Designing a nanobody against a DUF2218 domain-containing protein

The target is a DUF2218 domain-containing protein from Pseudomonadota.

Target sequence: MLTSSARFETQNGSKYMQQLFRHFAHKIEVEVDAHHGRATLGPGPLKMEADASGLSVKVSAEDVRGIIEARYIVDKHLVVFAFRDGFSGFAWSLDETALA

Starting nanobody, numbered sequentially along the chain: QVQLVESGGGSVQAGGSLRLSCAASGQDFFIIKVGWFRQAPGKEREGVAALDVLEDSTYYADSVKGRFTVSLDNAKNTVYLQMNSLKPEDTALYYCAAKIVTYDDDGDVIEEYYWGQGTQVTVSA

All structures and binding outcomes here are computed, and none has been tested by experiment.

Is the pair L54D and V109G deleterious to predicted binding? The nanobody's L54, in CDR2, packs on target H77 and hydrogen-bonds to target K76 through its backbone. Its V109, in CDR3, rests against target Q19 and F81.

Prediction: Yes, deleterious. The variant has no reliable pose, so the starting design remains the incumbent, the best so far. Both edits remove hydrophobic surface, a plausible cause, but their effects cannot be separated.

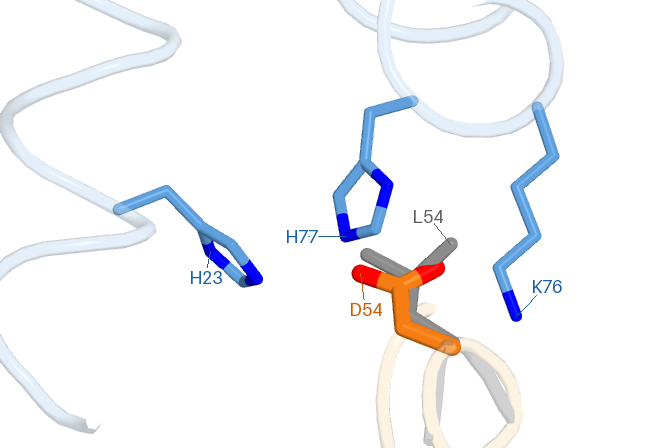
L54D laid onto the incumbent's pose near target H23, K76 and H77, with the old side chain gray, the new one orange and target residues blue. Each close-up shows one of several predicted models, with close polar atoms joined by dashes; some don't hold up in repeat predictions, and the text doesn't count them.

A quick check on F30R: gain, loss or wash? F30, in CDR1, packs against target V80 and F83.

Prediction: A large gain, and the variant becomes the incumbent. R30 keeps the F83 contact. Binder L54, V101 and Y103 pick up target V80, F81 and Y16 respectively, while Y103 loses a hydrogen bond to the V80 backbone and V109 leaves F81. Arginine can lie along an aromatic ring with its charge exposed to water, and may let the loops settle more favorably.

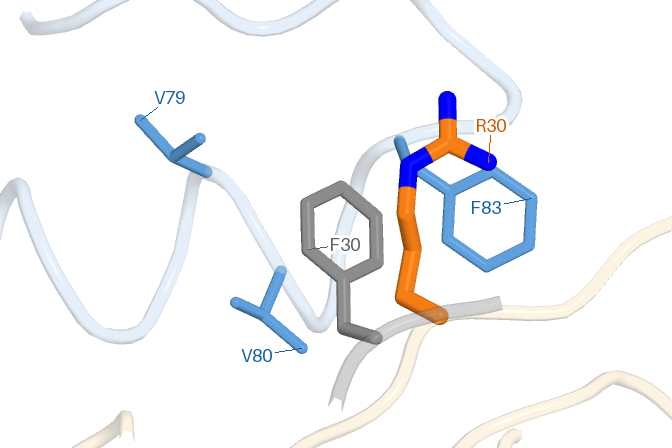
F30R beside target V79, V80 and F83.

Is it correct to say that V109P outperforms the incumbent? V109 now contacts target Y16 and Q19.

Prediction: Correct, and the edit is carried forward. P109 holds both contacts and adds target K15, while binder E111 gains a hydrogen bond to target H23 and packs on F81. Proline restricts the backbone and may steady CDR3 in a shape that suits this helical surface.

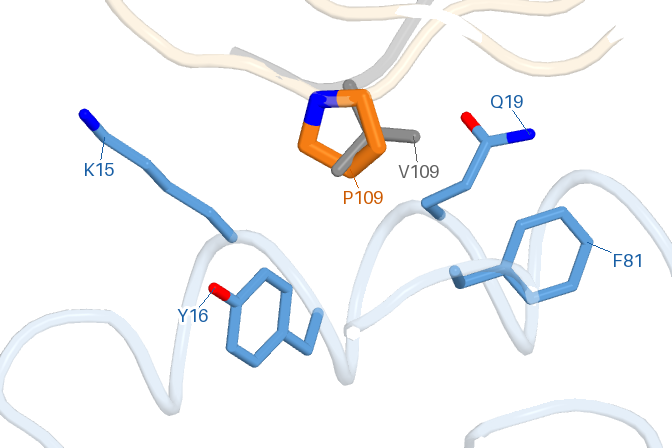
V109P beside target K15, Y16, Q19 and F81.

What happens to predicted binding with D56E and I110V together? In the incumbent, neither D56 in CDR2 nor I110 in CDR3 touches the target consistently.

Prediction: It improves, and both edits join the incumbent. E56 packs on target Y72 and hydrogen-bonds to it, while V110 makes no lasting contact. Glutamate's extra methylene plausibly supplies the reach, although neither edit is tested alone.

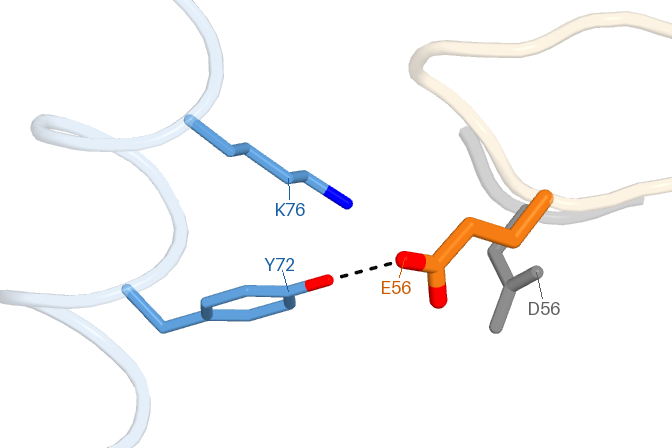
D56E beside target Y72 and K76.

Is L54Y deleterious to predicted binding? L54 still lies against target H77, with its backbone bonded to K76.

Prediction: Yes, severely, and L54 stays. The variant cannot be placed on the target with confidence. A rigid aromatic ring may be too bulky for the space that leucine fills.

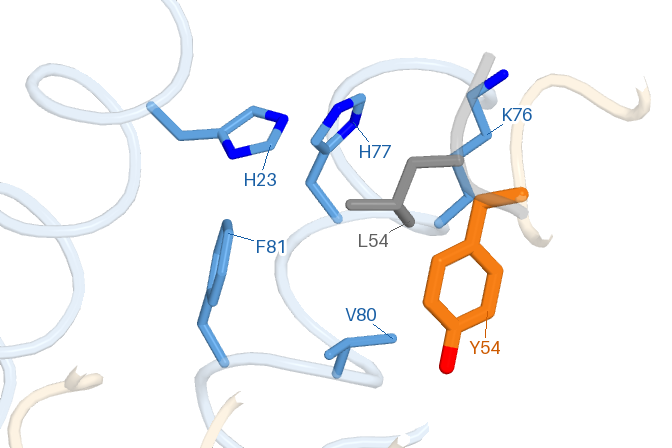
L54Y laid onto the incumbent's pose near target H23, K76, H77, V80 and F81.

Is E112S a gain, a loss or a wash? E112, in CDR3, has no stable contact with the target.

Prediction: A wash, so the incumbent stands. S112 also stays clear of the target, which suggests that the charge here contributes little.

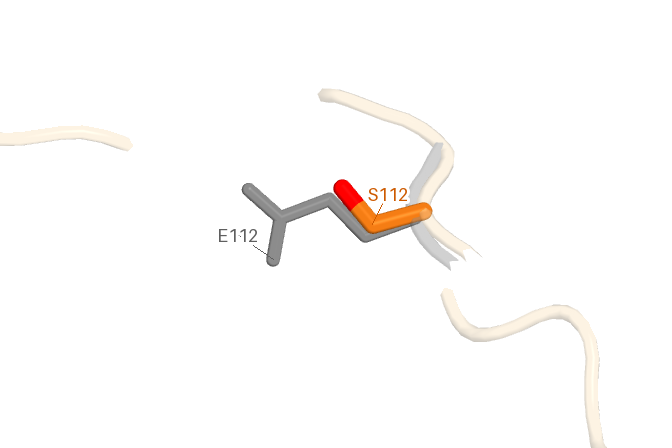
E112S, with no target residue close enough to draw.

Would it be correct to say that F29W beats the incumbent? F29, in CDR1, only grazes target F83.

Prediction: Incorrect; it underperforms and is dropped. W29 likewise just brushes F83, so the larger ring adds no packing. The contacts do not explain the decline.

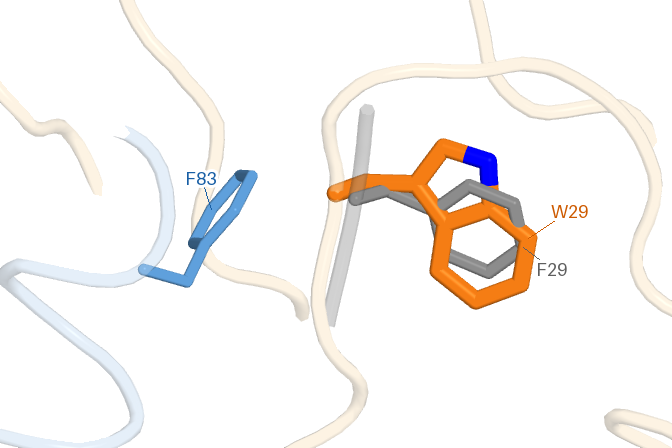
F29W beside target F83.

How does predicted binding respond to D106W? D106, in CDR3, hydrogen-bonds to target K15 through its backbone.

Prediction: It weakens, and D106 is retained. W106 keeps the backbone bond, and binder D108 even gains a salt bridge to K15, so the contacts offer no clear cause. A small, polar side chain may simply suit this exposed stretch of loop better than a large hydrophobic one.

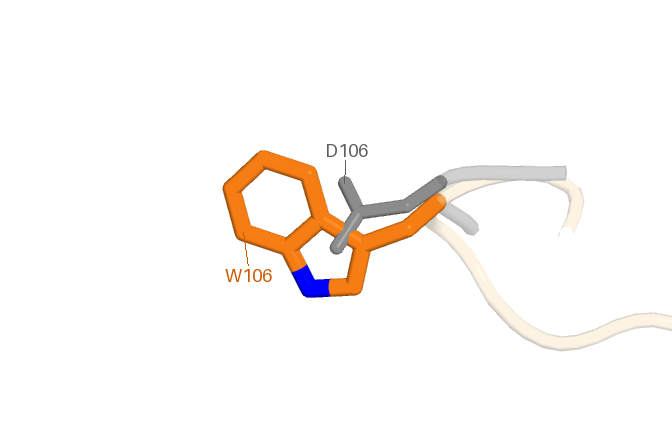
D106W, with no target residue close enough to draw.

Is Y103L harmful to predicted binding? Y103, in CDR3, packs against target Y16, F83 and R84 and hydrogen-bonds to the backbone of F81, F83 and R84.

Prediction: Yes, very harmful, and Y103 stays. L103 retains only the packing on F83. Binder D106 and P109 lose their contacts with target K15, and new bonds from the G107 backbone to target R84 and from D108 to K15 do not compensate. Tyrosine probably anchors the loop by combining a broad ring with a hydroxyl, both of which leucine lacks.

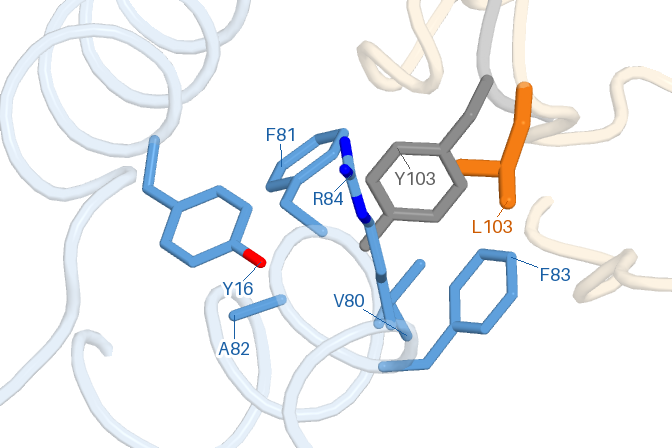
Y103L beside target Y16, V80, F81, A82, F83 and R84.

A quick check on T58I: gain, loss or wash? T58, in CDR2, makes no persistent contact with the target.

Prediction: A wash, and the edit is not kept. I58 finds no partner either, so its added hydrophobic surface apparently has nothing to pack against.

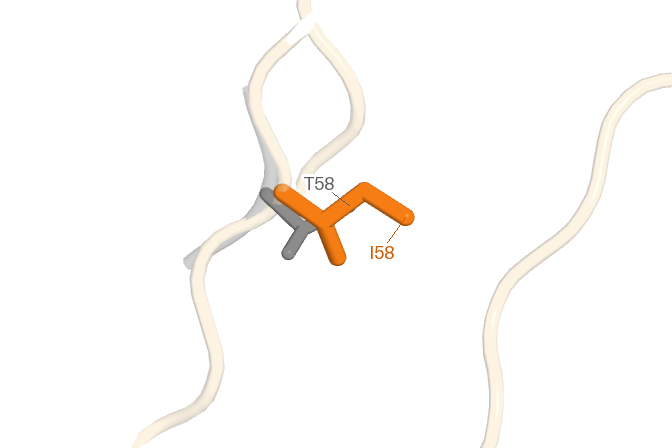
T58I, with no target residue close enough to draw.

Is it correct that E56L outperforms the incumbent? E56 both packs on target Y72 and hydrogen-bonds to it.

Prediction: Incorrect; it does worse, and E56 remains. L56 makes only glancing contact with Y72. Leucine's side chain cannot hydrogen-bond, and its shorter, branched shape seems to pack less well here.

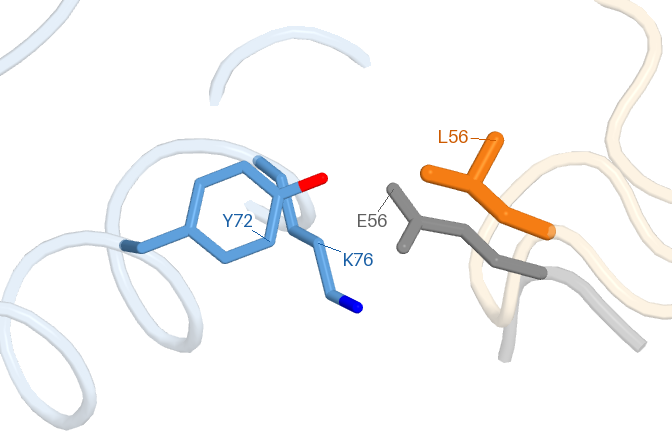
E56L beside target Y72 and K76.

What happens to predicted binding if E55D is made? E55, in CDR2, packs against target K27 and forms a salt bridge with it.

Prediction: It is roughly unchanged, and the incumbent keeps E55. D55 gives up the packing but preserves the salt bridge, suggesting that charge matters more here than length.

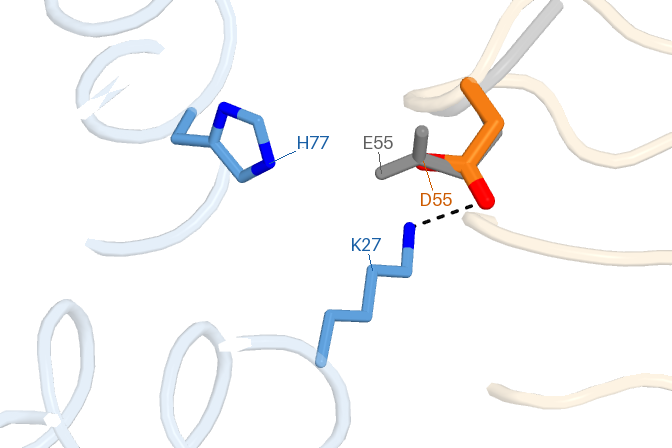
E55D beside target K27 and H77.

Is L54G deleterious to predicted binding? L54 meets target H77 with its side chain and K76 with its backbone.

Prediction: Yes, strongly, and the edit is discarded. No convincing pose emerges. Glycine could in principle still form the backbone bond, so the likelier causes are lost packing and a floppier loop.

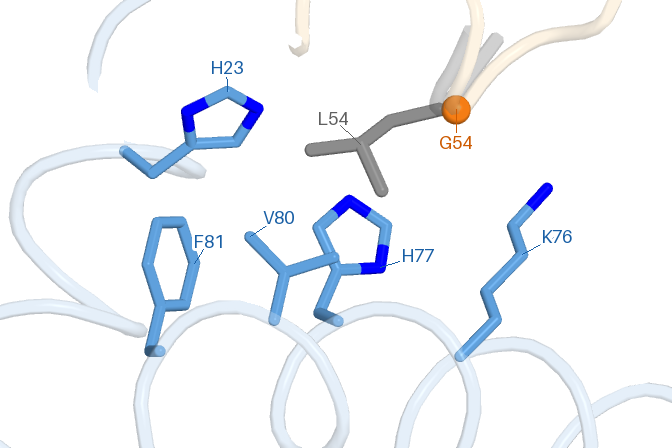
L54G laid onto the incumbent's pose near target H23, K76, H77, V80 and F81.

Do D106L and P109T together give a gain, a loss or a wash? The backbone of D106 bonds to target K15, and P109 packs on target K15, Y16 and Q19.

Prediction: A large loss, and neither edit is kept. The modelled complex is too uncertain to read contacts from. A hydrophobic residue at 106 would echo D106W, and removing proline may loosen CDR3, but the blame cannot be divided.

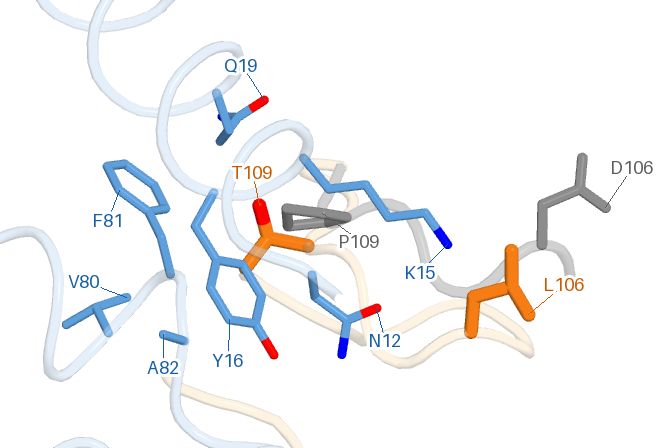
P109T and D106L laid onto the incumbent's pose near target N12, K15, Y16, Q19, V80, F81 and A82.

Is it correct to say that E56W improves on the incumbent? E56 engages target Y72 through packing and a hydrogen bond.

Prediction: Incorrect; it falls short and is set aside. W56 hydrogen-bonds to Y72 but no longer packs on it, and binder E55 gains a salt bridge to target K76. Taken with aspartate and leucine, this suggests that the position is best served by a side chain long and flexible enough to make both Y72 contacts.

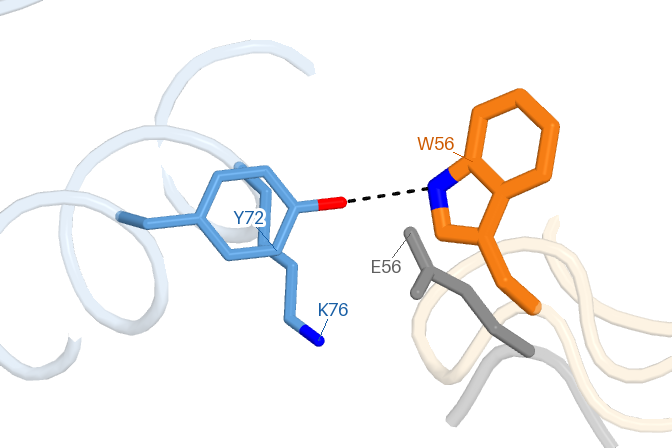
E56W beside target Y72 and K76.

What does L54R do to predicted binding? L54 sits on target H77 and shares a backbone hydrogen bond with K76.

Prediction: Binding gets much weaker, so L54 is kept. The variant has no dependable pose. A positive charge near K76 may be unwelcome, but tyrosine and glycine fare badly too, so the broader need is probably a hydrophobic side chain of about leucine's size.

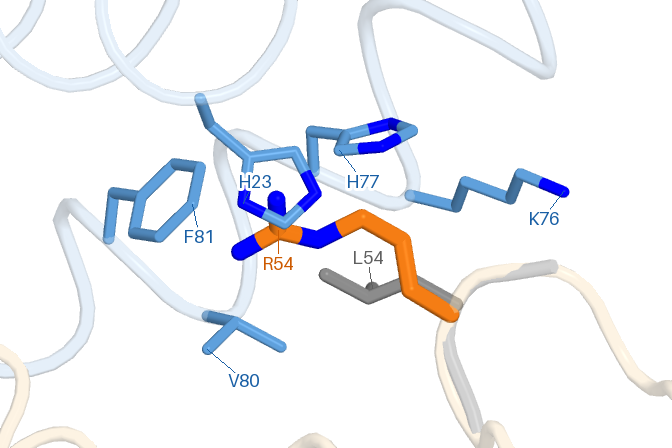
L54R laid onto the incumbent's pose near target H23, K76, H77, V80 and F81.

Is E55Q deleterious to predicted binding? E55 lies against target K27 and pairs with its positive charge.

Prediction: Yes, deleterious, and E55 stays. Q55 loses the salt bridge and only skims K27 and H77. Binder L54 gains packing on target V80 as V101 loses it. Since the shorter aspartate is tolerated and the similarly sized glutamine is not, the negative charge is probably what counts.

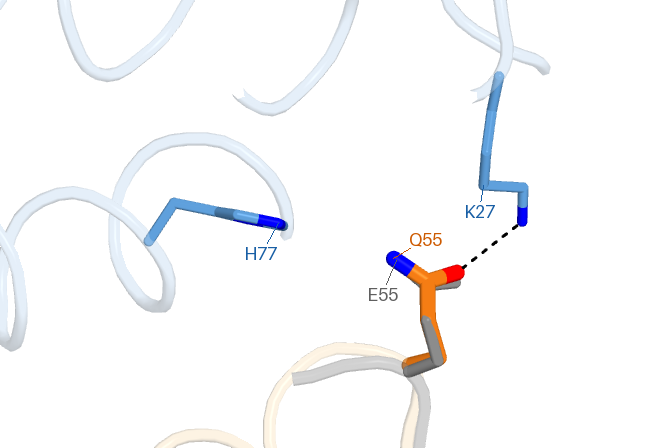
E55Q beside target K27 and H77.

The best design overall carries F30R, D56E, V109P and I110V. Its interface is modelled with confidence, and it is predicted to bind far better than the starting nanobody.

Final sequence: QVQLVESGGGSVQAGGSLRLSCAASGQDFRIIKVGWFRQAPGKEREGVAALDVLEESTYYADSVKGRFTVSLDNAKNTVYLQMNSLKPEDTALYYCAAKIVTYDDDGDPVEEYYWGQGTQVTVSA

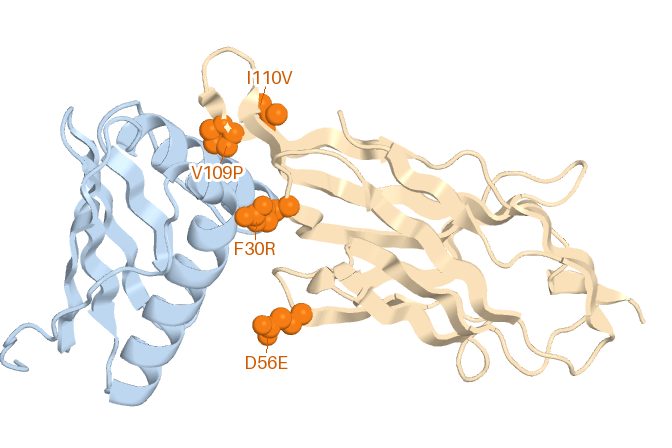
The final complex, with the target pale blue, the binder pale orange and side chains that differ from the start as orange spheres.

The predictions favor a binder that covers the target's hydrophobic V80, F81 and F83 and meets the surrounding residues with well-matched side chains. In CDR3, they favor tyrosine at 103, for packing and hydrogen bonds to the target backbone, and proline at 109, against target K15, Y16 and Q19. In CDR1, arginine is preferred to phenylalanine at 30, beside target V80 and F83. CDR2 does best with leucine at 54 against target H77, either acidic residue at 55 for target K27, and glutamate at 56 for target Y72, though that residue arrives together with I110V.

The predictions argue against replacing Y103 with leucine, putting a bulky, charged or minimal residue at 54, neutralizing 55, or using leucine or tryptophan at 56. They also disfavor tryptophan at 29 and 106, where extra bulk adds no packing. The edits tried at 58 and 112, which lack stable contact with the target, make little predicted difference.